Client: My target is an Exiguobacterium protein containing a phosphotransferase system EIIB type 2/3 domain: MNVYIACPCGFVTSAMAAKLFAEACSGKLSCVIQHGTYRDIPEDVDWIIYQAGTETVDHPTAHVRSVRHMLSLTEYRQLVEEWVNAYET

My starting minibinder has 91 residues: SLLKEADIDVIIDVDDPNITPDQVIDAMLKASARALEEARGADRVKIDIYLRKKGKDYPAVVLVWVYVDGEAQNPGAKGMGKEEFENVLAN

What does the site look like?

Consultant: All structures and outcomes here are computed predictions, not assay results. The target's helices offer nonpolar F11, V12, A15, M16 and L20 beside positively charged K19, and its loops offer C9, H69 and L71. The binder's helix 1 covers the M16 region, strands 3 and 4 meet the loops, and helix 2 rests against F11.

Client: Is binding preserved, improved or reduced following D22W, D26N, A72G and Q73H?

Consultant: Greatly reduced, in the prediction, with no reliable pose. Helix 1 gives up both acids that pair with target K19, and strand 4 loses the alanine methyl against target H69. Lost charge pairing is a plausible cause, but no edit is isolated.

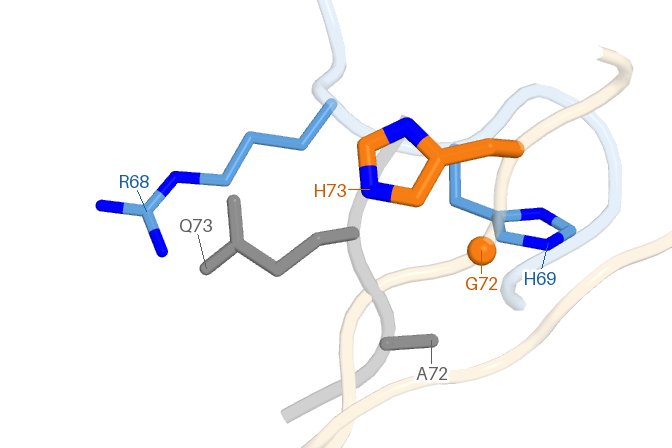
A72G and Q73H are overlaid on the earlier pose near target R68 and H69, with old side chains gray, new ones orange and target residues blue. Throughout, dashed lines are the polar contacts of just the one model drawn; the description keeps to bonds found in a majority of the models.

Client: Is A72F likely to hurt the interaction?

Consultant: No, predicted binding stays about the same. Phenylalanine loses alanine's contact with target H69, but binder Q73 and N74 engage that histidine instead, perhaps compensating.

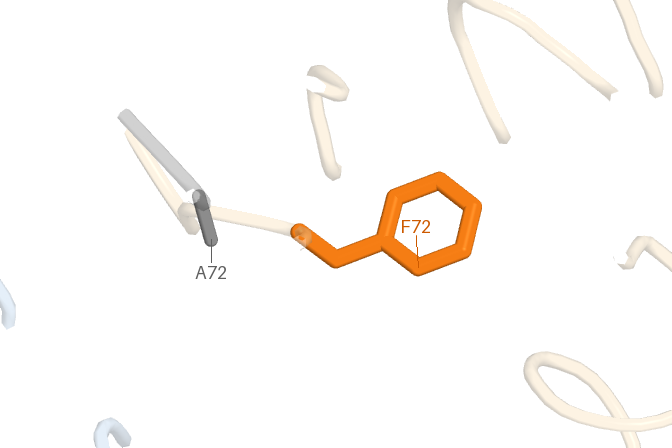
A72F is shown with the old binder laid onto the new pose.

Client: Gain, loss or no change from D22I, D26N, S32G and K78Y?

Consultant: A large predicted loss. Both salt bridges to target K19 disappear, and the new tyrosine on strand 4 only grazes target C9 and T13. Glycine may also loosen helix 1, so the missing acids cannot take all the blame with certainty.

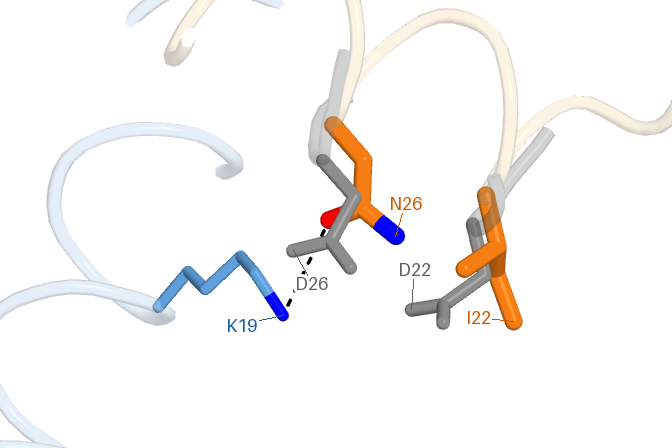
D26N and D22I are shown with target K19.

Client: Rate I25V, L63W, W65N and F85M: helps, hurts or neutral?

Consultant: Hurts predicted binding. On strand 3, W63 still meets target L71, and N65 hydrogen-bonds to target H69. However, binder positions 25 and 85 both let go of target V12, and G79 loses its backbone bond to target C9. Thinner coverage of that patch may be responsible.

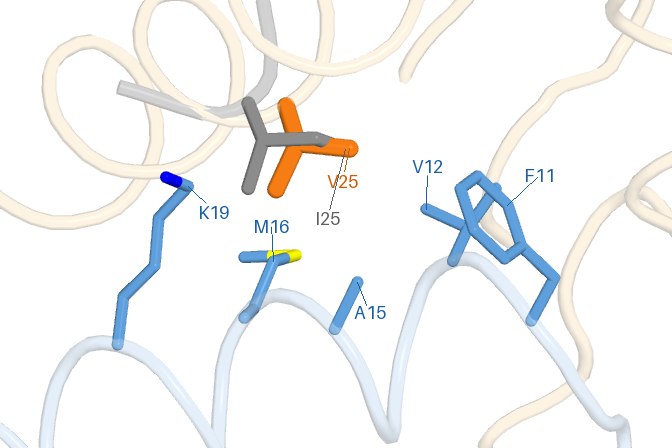
I25V is shown with target F11, V12, A15, M16 and K19.

Client: Give me a call on P75F: keep, cut or indifferent?

Consultant: Indifferent; modelled binding is flat, so proline stays. It has no stable target contact from strand 4, and the larger ring merely brushes target Q51.

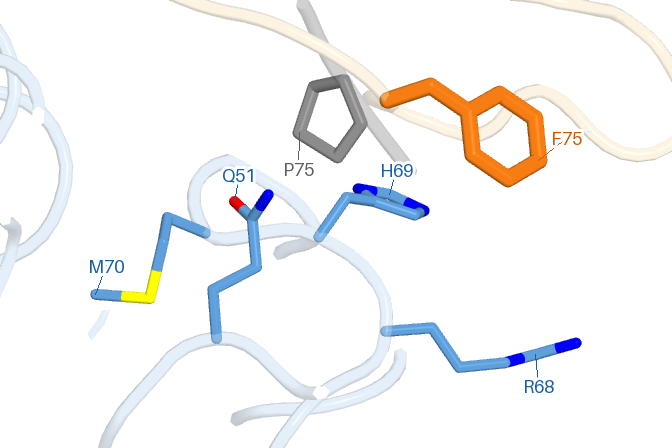
P75F is shown with target Q51, R68, H69 and M70.

Client: Evaluate the effect of N74E, A77L, K78R and K82L on affinity.

Consultant: Predicted affinity decreases. Binder position 74 loses its backbone bond to target R68, and 77 and 78 leave target C9, while L82 still meets target F11. This suggests that strand 4 sits less well.

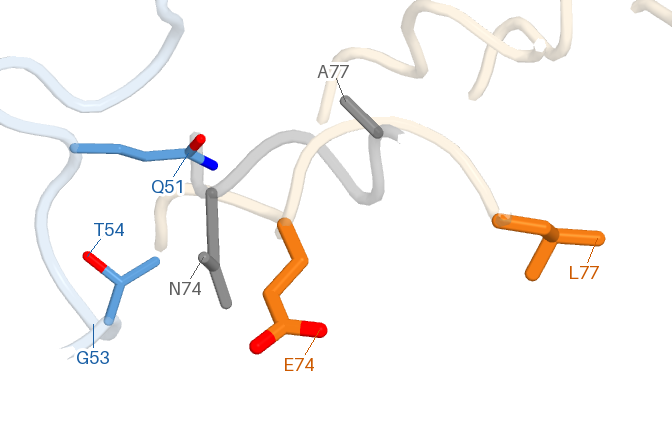
N74E and A77L appear with target Q51, G53 and T54, with the old binder laid onto the new pose.

Client: Does I25T preserve, improve or reduce binding?

Consultant: It reduces predicted binding. This helix 1 position keeps target A15, M16 and K19 but loses V12, and the pose shifts. Like valine, threonine seems too short to span the patch, and its hydroxyl may suit the nonpolar surface poorly.

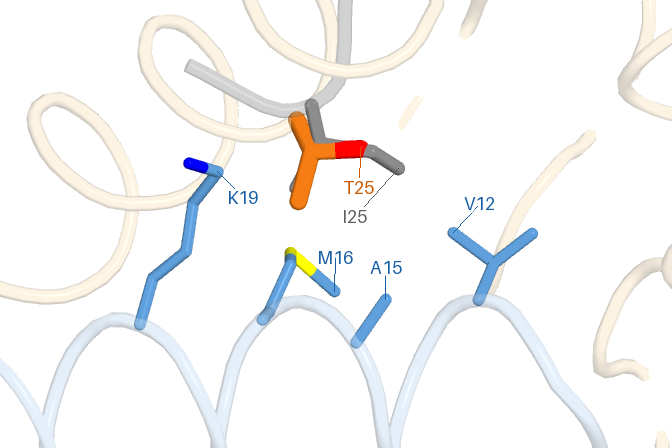
I25T is shown with target V12, A15, M16 and K19.

Client: Would L29D be likely to hurt?

Consultant: Yes, it is predicted to hurt badly, leaving no dependable pose. From helix 1, leucine lies against target M16, K19 and L20. Aspartate probably sacrifices that packing and puts a charge where burial is costly.

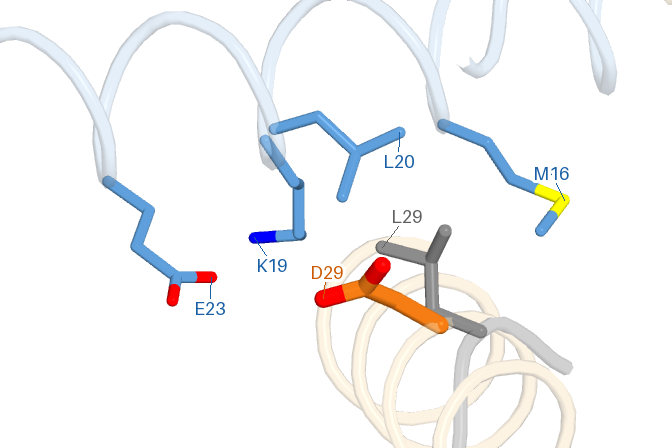
L29D is shown with target M16, K19, L20 and E23.

Client: Gain, loss or no change from D26E, W65M, P75S and K82L?

Consultant: A large computed loss, without a trustworthy pose. The acid facing target K19 grows longer, and the broad ring against target H69 and L71 goes. Either could disturb the fit, but the cause is unresolved.

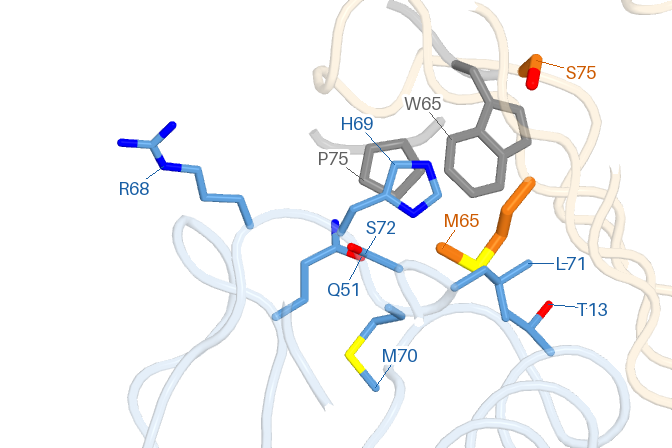
W65M and P75S are overlaid on the earlier pose, with target residues including H69 and L71.

Client: Rate L29F: helps, hurts or neutral?

Consultant: Hurts predicted binding severely, and no convincing pose emerges. Being hydrophobic is apparently insufficient here: a rigid ring may not fit where leucine nestles among target M16, K19 and L20.

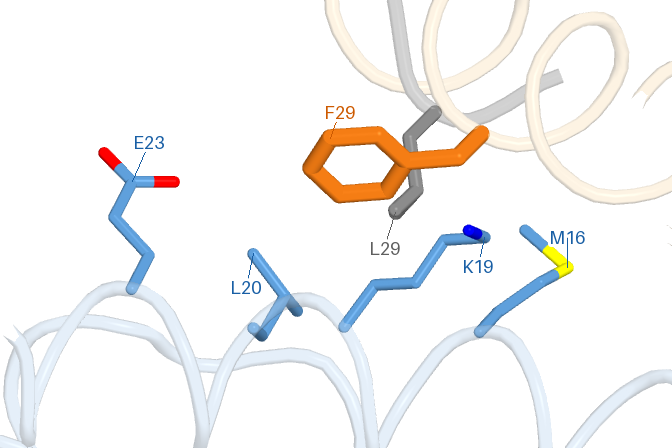
L29F is shown with target M16, K19, L20 and E23.

Client: Your call on I25T, S32L, P75V and A77I: keep, cut or indifferent?

Consultant: Indifferent; expected binding is flat. Binder T25 again misses target V12, but L32 packs against target M16 and L71, and I77 reaches target C9, T13 and L71. That added nonpolar contact may offset the threonine's cost. None of these edits carries forward.

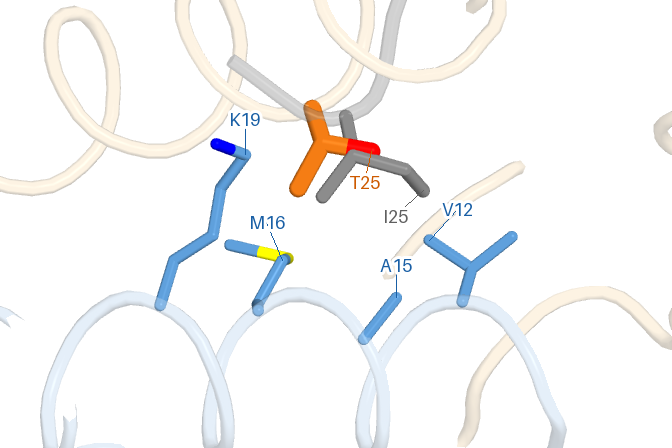
I25T is shown with target V12, A15, M16 and K19.

Client: Evaluate the effect of L29M on affinity.

Consultant: No discernible effect on predicted affinity. Methionine keeps leucine's contacts with target M16, K19 and L20. Being nonpolar and flexible, it presumably fits where aspartate and phenylalanine do not. Leucine stays.

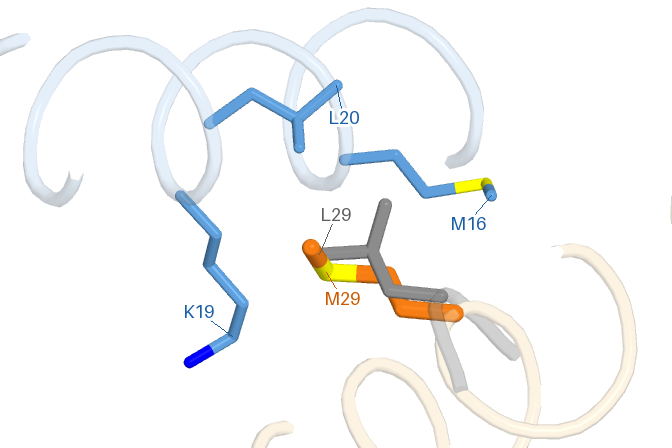
L29M is shown with target M16, K19 and L20.

Client: Is binding preserved, improved or reduced following L63R?

Consultant: Preserved, in the prediction. This strand 3 position leaves target L71 and only skims T13. The pose shifts, bringing binder V62 onto target V12 and binder V66 onto target H69, which may balance the losses.

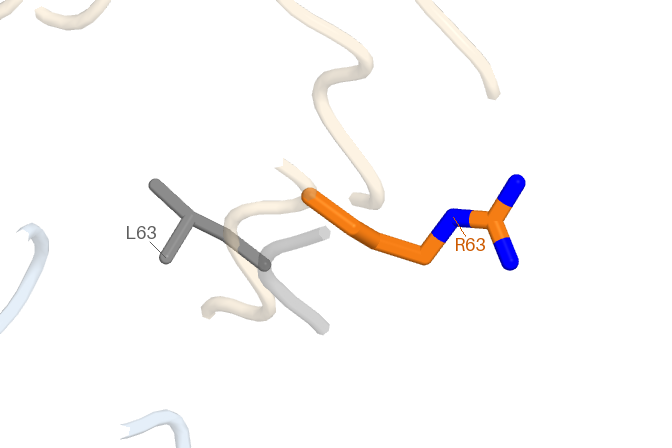
L63R is shown with the old binder laid onto the new pose.

Client: Are A60F, W65F, A72E and P75S likely to hurt?

Consultant: Yes, predicted binding falls sharply, and the pose is uncertain. Binder F60 might crowd target V12, while a smaller ring at 65 and an acid at 72 alter the surface facing target H69. This round cannot separate those possibilities.

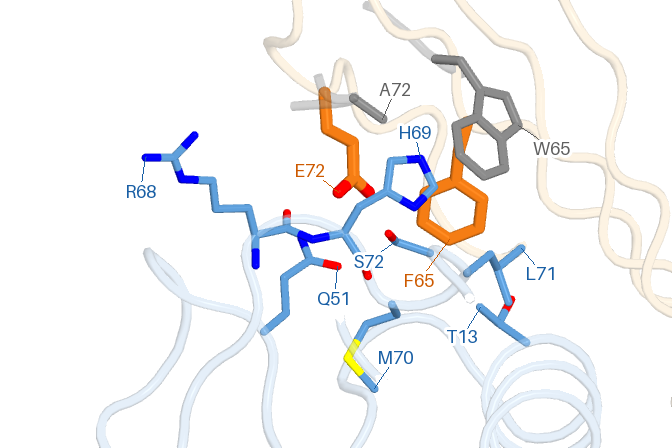
W65F and A72E are overlaid on the earlier pose, with target residues including H69 and L71.

Client: Gain, loss or no change from M28I, S32M, P75Q and K78E?

Consultant: A predicted gain, and this replaces the starting design as the running best. On helix 1, I28 keeps target M16 but drops V12, while M32 packs against M16, which serine only grazes. Binder V61 joins them, and Q73 and N74 engage target H69. Binder Q75 and E78 make little or no contact. Better enclosure of target M16 may outweigh lost strand contacts, though no single edit earns the credit.

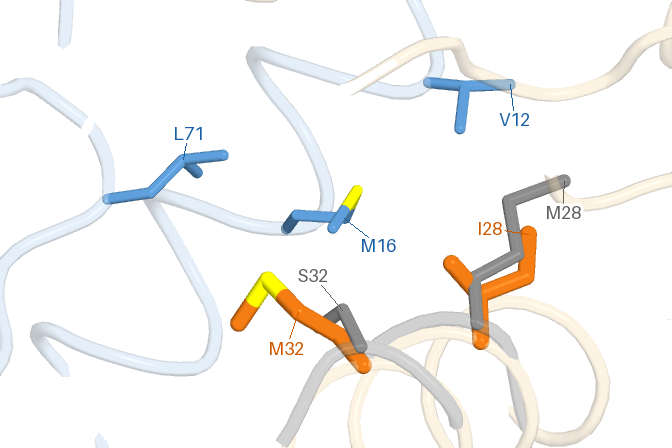
M28I and S32M are shown with target V12, M16 and L71.

Client: Rate L29M, N74T, M80Y and F85W: helps, hurts or neutral?

Consultant: Hurts predicted binding greatly, so none is kept. Binder M29 holds its contacts, but T74 loses the backbone bond to target H69, and W85 leaves target F11. Binder G79 and loop residue 80 lose their backbone bonds to target C9, F11, V12 and T13. The bulkier rings may pry that segment away.

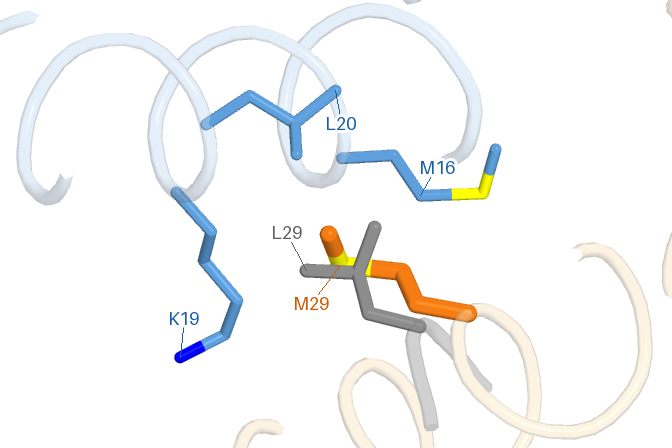
L29M is shown with target M16, K19 and L20.

Client: Give me a call on N74P: keep, cut or indifferent?

Consultant: Keep; predicted binding improves over the running best. Proline retains the backbone bond to target H69 and adds packing against H69, L71 and S72. Its ring probably fits that loop snugly and may stiffen strand 4. Binder L63 also gains target M16, and E78 gains target C9, although W65 leaves target L71.

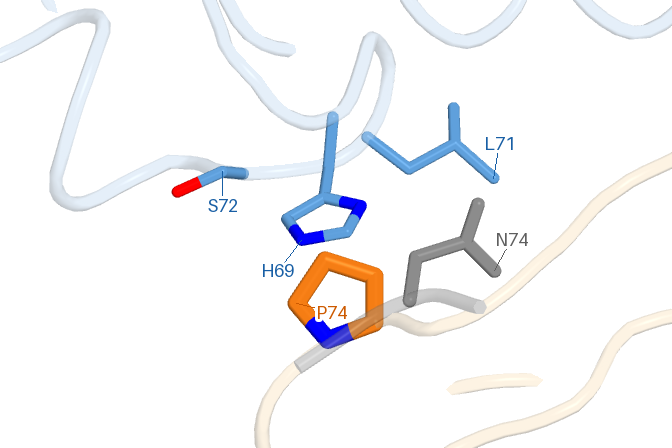
N74P is shown with target H69, L71 and S72.

Client: Which design is best overall?

Consultant: The one carrying M28I, S32M, N74P, P75Q and K78E, with a confidently modelled interface and far better predicted binding than the start: SLLKEADIDVIIDVDDPNITPDQVIDAILKAMARALEEARGADRVKIDIYLRKKGKDYPAVVLVWVYVDGEAQPQGAEGMGKEEFENVLAN

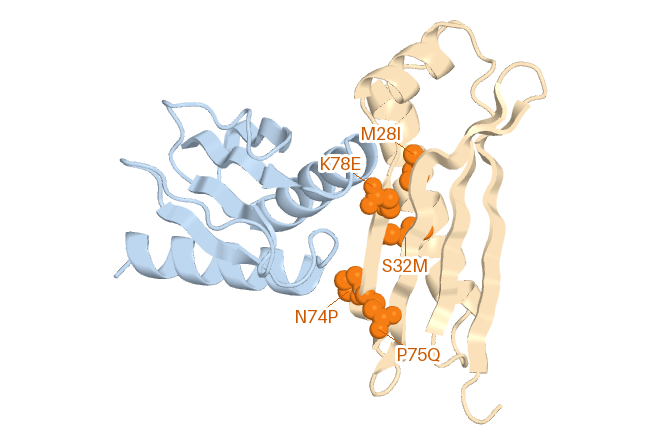
The final complex shows the target in pale blue, the binder in pale orange and the changed side chains as orange spheres.

Client: What does this target want from a binder?

Consultant: The predictions favor aliphatic packing around target V12, M16 and L20: isoleucine at binder 25 and leucine or methionine at 29, supported by I28, V61 and L63. They also favor proline at 74 against the target's H69 loop.

On weaker evidence from combined edits, they favor acids at binder 22 and 26 facing target K19, phenylalanine at 85 over target F11 and V12, and intact backbone bonds from binder G79 and M80. Avoid shortening position 25, putting aspartate or an aromatic ring at 29, removing both acids, or enlarging 80 and 85 together.